Q: The target is Selenoprotein F from Neoptera, possibly just one domain of it: MVKRYAQARLEVCTCKFGVYPQIQAFVKSDRPSKFPNLQIKYVRGLDPIIKLMDKDGNIQDVLAIEKWDTDTVEEFLKTHLISPDEEKEDYLRTNEI

The starting binder is a nanobody, numbered sequentially like the target: QVQLQESGGGLVQAGGSLRLSCTASGRTSSILEMGWFRQAPGKEREFVATVILFDDYTDYADSVKGRFTISRDNAKNTVYLQMNSLKPEDTAVYYCAAIADGEGDPDDYYQYWGQGTQVTVSS

The two are predicted to dock like this:
Amino acid sequence: MVKRYAQARLEVCTCKFGVYPQIQAFVKSDRPSKFPNLQIKYVRGLDPIIKLMDKDGNIQDVLAIEKWDTDTVEEFLKTHLISPDEEKEDYLRTNEI
Amino acid sequence: QVQLQESGGGLVQAGGSLRLSCTASGRTSSILEMGWFRQAPGKEREFVATVILFDDYTDYADSVKGRFTISRDNAKNTVYLQMNSLKPEDTAVYYCAAIADGEGDPDDYYQYWGQGTQVTVSS
């Protein structure tokens, strides 16, 4: 069973884009917009990571992603983030008459 | 090569406002990020604010959040720092800095720096 998370934050330094071109490609593309519950944070001096959080923003895991390619970042997020549409569907079922 | 020029510093009473400007020239299309740092006498240079030029992302030091706003005009290659509710503790030389694509050095973060502009906040 694959654990899923309510939110994620990708943290990266623009200063490191030259050494992590696959992460740069992900961040500067339209791919992040596919994930409304993904935040990009630009952190000085930091190698690229993903922080995985619950719905209250509590950090549950931190992954080093500097060796990941662009497609791997996207596929990981597709697999491990709970989409807002899934949460909206659950909410509507709970409140139906 | 990128050159940065600050302007807008000066003397202001506590509670007042100033707007700093930083204009970039040279190979400006390569700039990824521009920001502001400050250094008070006898203290280390500290981060104030930054803006990512390819994204709608800004960040601030905790000490200035809610009081300072960074903004940009990409057509003029200029970033601004609007400083409101100024305190004597904000007194420092303010430096503009930039990160350019393909020129990053993890040890030096920002490759390009202005000469600085003095901000003095009297009580």

A: All structures and binding outcomes here are computed predictions, not assay measurements.

Q: The binder's Gly104, in CDR3, only grazes target Cys15. Is predicted binding preserved with Gly104→Asn?

A: Yes, essentially preserved, and the starting design remains the template. Asparagine merely brushes target Cys15 and Val19, probably too lightly to matter. Binder Phe37 replaces Tyr109 against target Arg44.

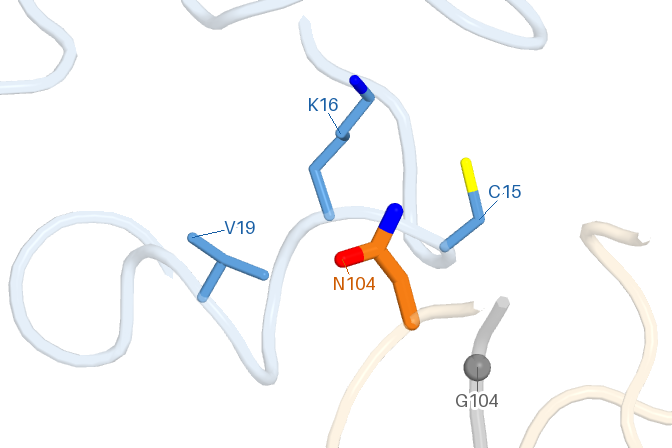
Gly104→Asn near target Cys15, Lys16 and Val19, with the old residue gray, the new one orange and the target's residues blue. The close-ups each come from a single predicted structure, whose polar contacts are dashed; the text counts only contacts that most of the models share.

Q: In CDR2, binder Ile52 rests on target Tyr42. Tell me if Ile52→Val compromises binding.

A: It doesn't; predicted binding strengthens, and this candidate becomes the template. Valine keeps Tyr42 and adds target Thr14. Being one carbon smaller, it may let the loop settle closer.

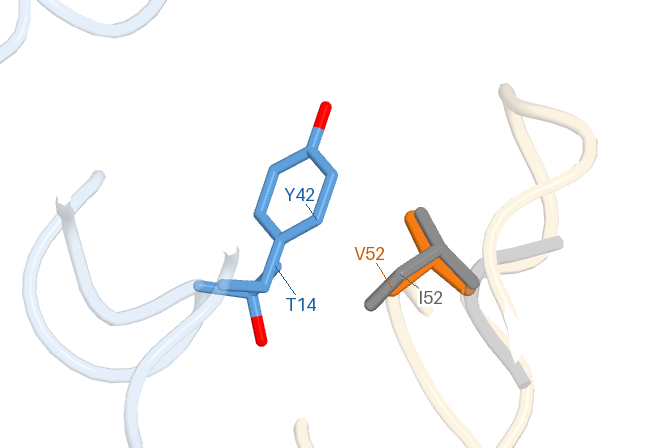
Ile52→Val with target Thr14 and Tyr42.

Q: Binder Asp101, in CDR3, hydrogen-bonds to target Gln24. Does Asp101→Glu reduce binding?

A: No, modelled binding holds, and the template stays. The longer acid exchanges that bond for a salt bridge to target Lys28, apparently an even trade.

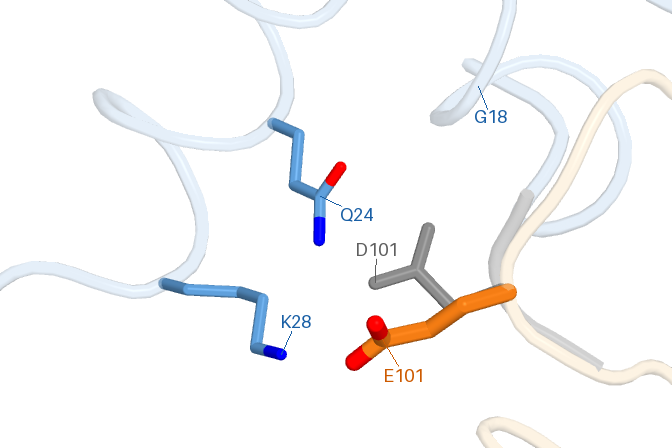
Asp101→Glu with target Gly18, Gln24 and Lys28.

Q: In this template, binder Gly104 has no lasting target contact. Suppose Gly104→Met were introduced. What would happen?

A: Probably little change in predicted binding, so it isn't kept. Methionine finds no stable partner either, although binder Tyr110 now meets target Arg44.

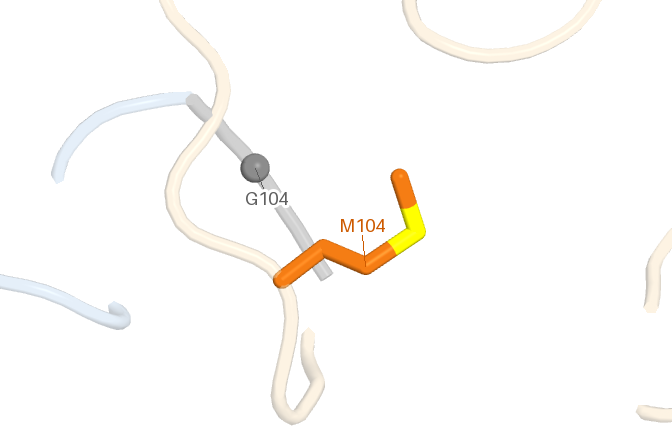
Gly104→Met, with the old binder overlaid on the new pose and no target residue near enough to draw.

Q: Binder Phe54, in CDR2, sits among target Thr14, Phe17, Lys28 and Tyr42. Pick the word for binding after Phe54→Tyr: stronger or weaker?

A: Weaker, by prediction, so phenylalanine stays. Tyrosine gains a hydrogen bond to Tyr42 but loses Thr14, while binder Tyr110 reaches target Arg44. The hydroxyl may fit poorly in this largely nonpolar patch, even with a partner.

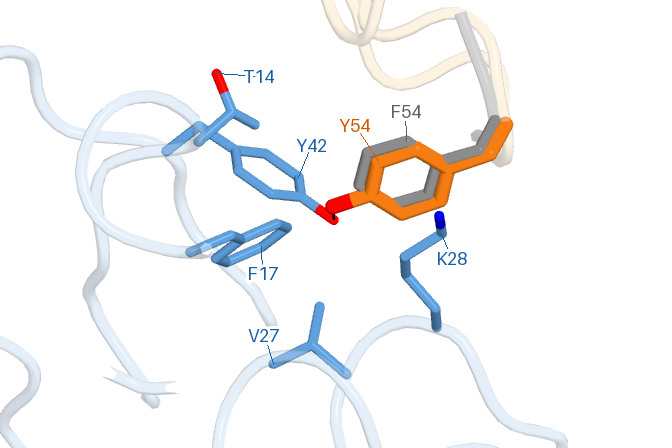
Phe54→Tyr among target Thr14, Phe17, Val27, Lys28 and Tyr42.

Q: Say we engineered Phe54→Gln into that same site. Gain, loss, or no real change?

A: A large predicted loss, and it is discarded. No reliable bound arrangement emerges. A flexible, polar amide probably cannot replace a flat ring against the target's aromatic side chains.

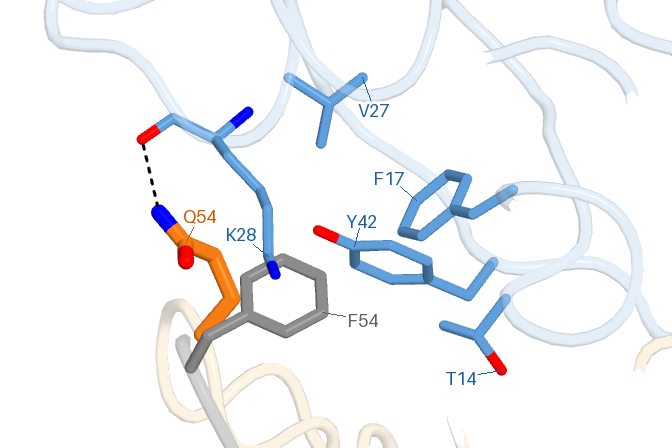
Phe54→Gln with target Thr14, Phe17, Val27, Lys28 and Tyr42.

Q: Binder Tyr109, in CDR3, lies against target Arg44 and Gly45. Is binding preserved with Tyr109→Val?

A: Preserved and improved in the model, making this the template. Valine touches target Cys15 and Arg44, and binder Tyr110 joins it on Arg44. A compact side chain plausibly fits better beside Cys15.

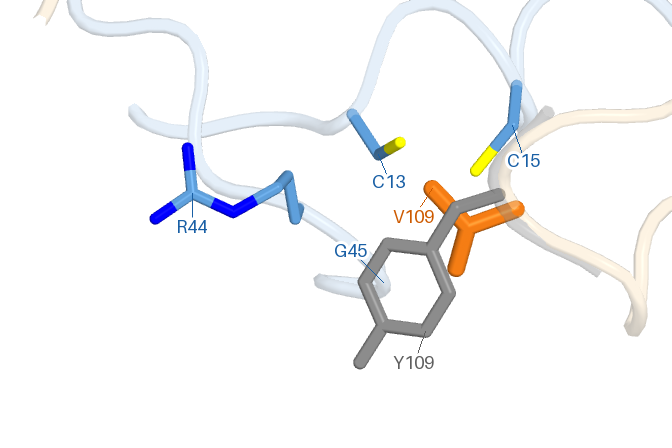
Tyr109→Val with target Cys13, Cys15, Arg44 and Gly45.

Q: Binder Ile99, also in CDR3, packs against target Cys15. Tell me if Ile99→Ala compromises binding.

A: Yes, predicted binding suffers badly, so isoleucine stays. Alanine only skims target Thr14. Binder Val52 loses Thr14, although Phe54 picks up target Val27. Removing the branched side chain likely leaves a gap over Cys15.

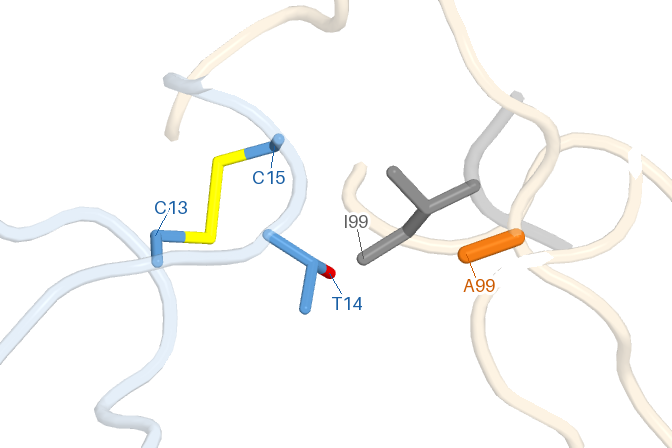
Ile99→Ala with target Cys13, Thr14 and Cys15.

Q: Next along CDR3 from Val109, binder Tyr110 leans on target Arg44. Does Tyr110→Thr reduce binding?

A: Yes, the computed drop is large, and the template is unchanged. The binder has no dependable placement. Threonine lacks a broad face to lay against arginine, though the ring might also support the loop's shape.

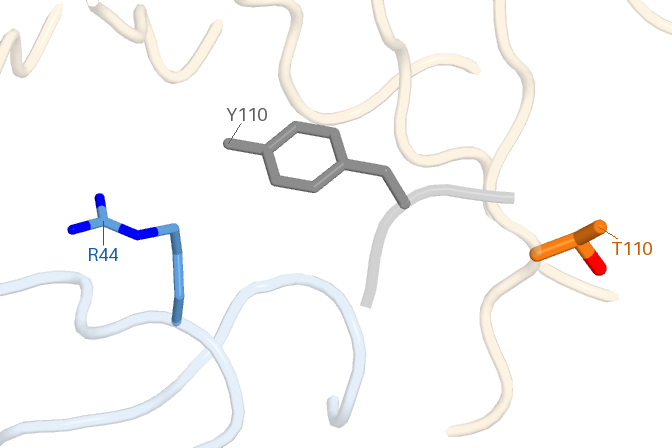
Tyr110→Thr overlaid on the earlier design's pose, beside target Arg44.

Q: Neither binder Asp56, in CDR2, nor Gly104 touches the target consistently. Suppose we introduced Asp56→Gly/Gly104→Met. What would happen?

A: Predicted binding improves, and both mutations enter the template. Met104 now rests on target Val19, while Gly56 makes no lasting contact. Binder Phe54 gives up target Thr14 for Val27. Methionine alone made little difference on an earlier template, and Gly56 is untested alone, so neither can take the credit. Glycine might loosen CDR2 while methionine adds nonpolar contact.

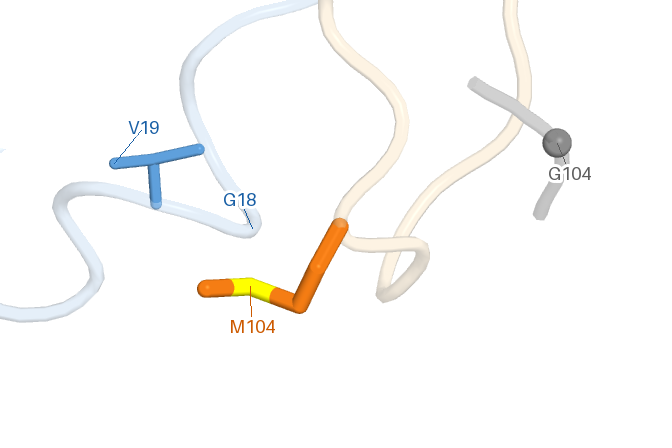
Gly104→Met near target Gly18 and Val19, with the old binder overlaid on the new pose.

Q: Binder Phe54 now contacts target Phe17, Val27, Lys28 and Tyr42, and binder Ile99 covers target Thr14 and Cys15. Stronger or weaker with Phe54→Val/Ile99→Leu?

A: Much weaker, as modelled, and neither is kept. The complex has no convincing arrangement. Valine removes the ring and leucine moves the branch point; either or both could spoil the fit.

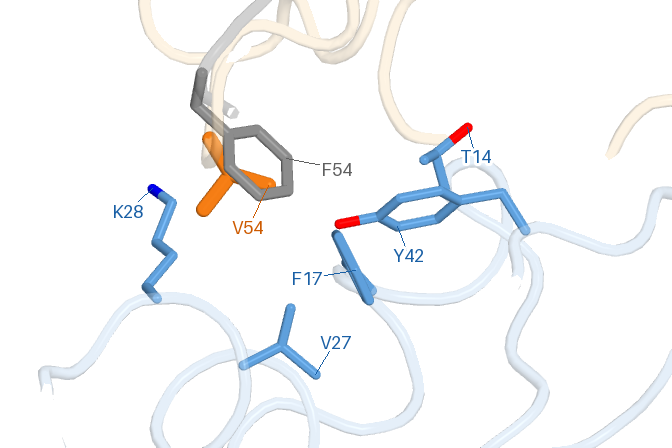
Phe54→Val with target Thr14, Phe17, Val27, Lys28 and Tyr42.

Q: In CDR1, binder Leu32 nestles against target Thr14 and Phe17. Say we engineered Leu32→Lys. Gain, loss, or no real change?

A: A heavy predicted loss, so leucine stays. The binder cannot be placed with confidence. Lysine would put a charge against a nonpolar ring and near target Lys28, which is probably costly.

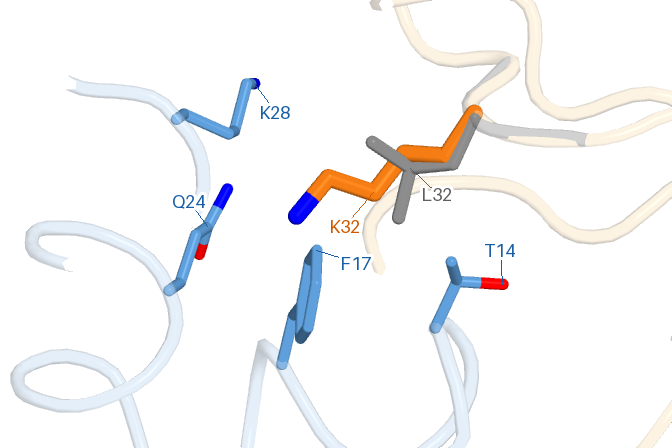
Leu32→Lys overlaid on the earlier design's pose, with target Thr14, Phe17, Gln24 and Lys28.

Q: Binder Tyr57, in CDR2, lies across target Lys41 and Tyr42, on a strand. Is binding preserved with Tyr57→Asn?

A: No, it's reduced in the prediction, and the template stands. Asparagine keeps Tyr42 but loses Lys41. It seems too small to span both.

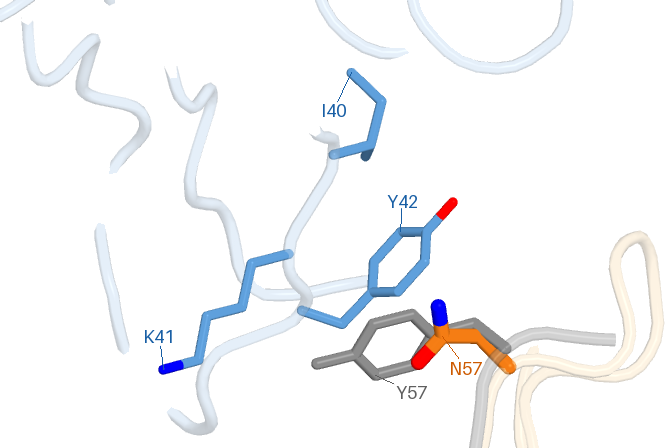
Tyr57→Asn with target Ile40, Lys41 and Tyr42.

Q: Binder Val109 touches target Cys15 and Arg44. Tell me if the reversion Val109→Tyr compromises binding.

A: Yes, computed binding is compromised, so valine remains. Tyrosine keeps Cys15 but trades Arg44 for target Gly45. Together with the earlier swap, this suggests the ring is too bulky here.

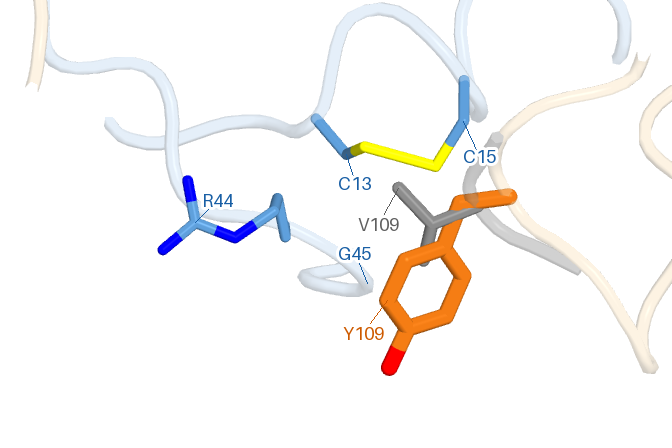
Val109→Tyr with target Cys13, Cys15, Arg44 and Gly45.

Q: Binder Leu32 meets target Thr14 and Phe17, while binder Tyr57 meets target Lys41 and Tyr42. Does Leu32→Ala/Tyr57→Arg reduce binding?

A: Yes, sharply in the prediction, and both are dropped. No trustworthy pose emerges. Alanine removes nonpolar bulk and arginine brings positive charge toward Lys41, but their effects cannot be separated.

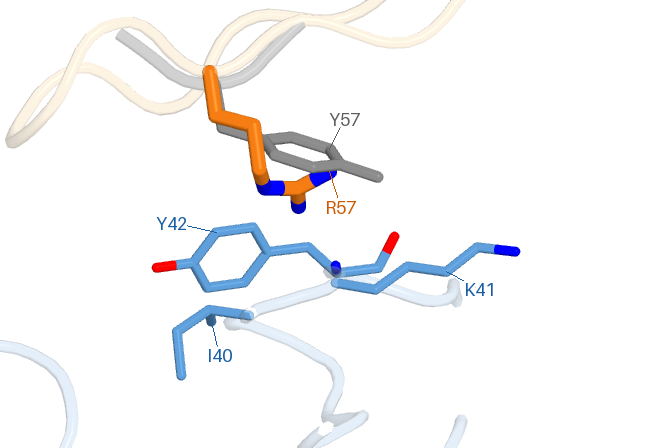
Tyr57→Arg overlaid on the earlier design's pose, with target Ile40, Lys41 and Tyr42.

Q: Binder Asp101 bonds to target Gln24, and binder Val109 sits on target Cys15 and Arg44. What would Asp101→Glu/Val109→Tyr do?

A: It is predicted to weaken binding greatly, so the template stays. Glu101 keeps Gln24 and adds a salt bridge to target Lys28, but Tyr109 has no lasting contact. Tyrosine alone already hurts, whereas glutamate was neutral on an earlier template. The contacts don't fully explain why the pair fares so much worse.

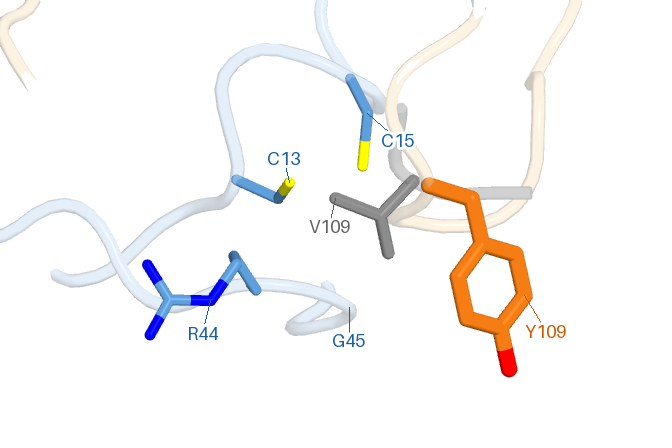
Val109→Tyr with target Cys13, Cys15, Arg44 and Gly45.

Q: Which design comes out best?

A: The one carrying Ile52→Val/Asp56→Gly/Gly104→Met/Tyr109→Val, predicted to bind far better than the start, with a confidently modelled interface: QVQLQESGGGLVQAGGSLRLSCTASGRTSSILEMGWFRQAPGKEREFVATVVLFDGYTDYADSVKGRFTISRDNAKNTVYLQMNSLKPEDTAVYYCAAIADGEMDPDDVYQYWGQGTQVTVSS

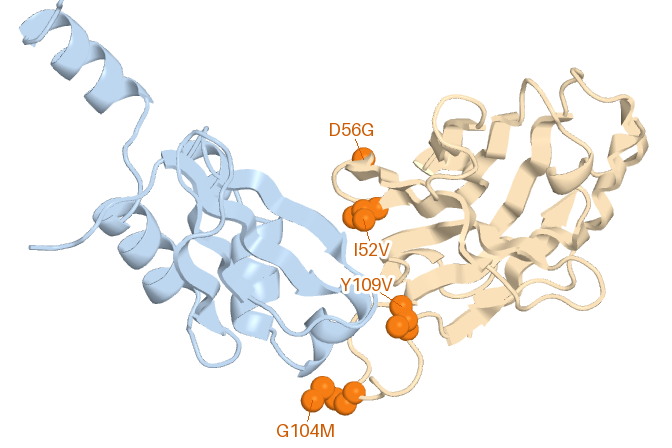
The final complex, with the target pale blue, the binder pale orange and the side chains that differ from the start as orange spheres.

Q: What does this target want from a binder?

A: The predictions favor close, mostly nonpolar packing around target Thr14, Cys15, Phe17 and Tyr42. On the binder, that means phenylalanine at 54, leucine at 32 and isoleucine at 99, with compact valines at 52 and 109. They also favor the broad rings of binder Tyr57, against target Lys41 and Tyr42, and binder Tyr110, against target Arg44. Binder Gly56 and Met104 are supported only as a pair.

Binder Glu33, Asp55 and Asp101 hydrogen-bond to target Thr14, Tyr42 and Gln24 respectively. Only Asp101 was varied, and a salt bridge there brought no predicted gain. The predictions argue against polar groups at binder position 54, positive charge at 32, smaller side chains at 57, 99 or 110, and tyrosine at 109.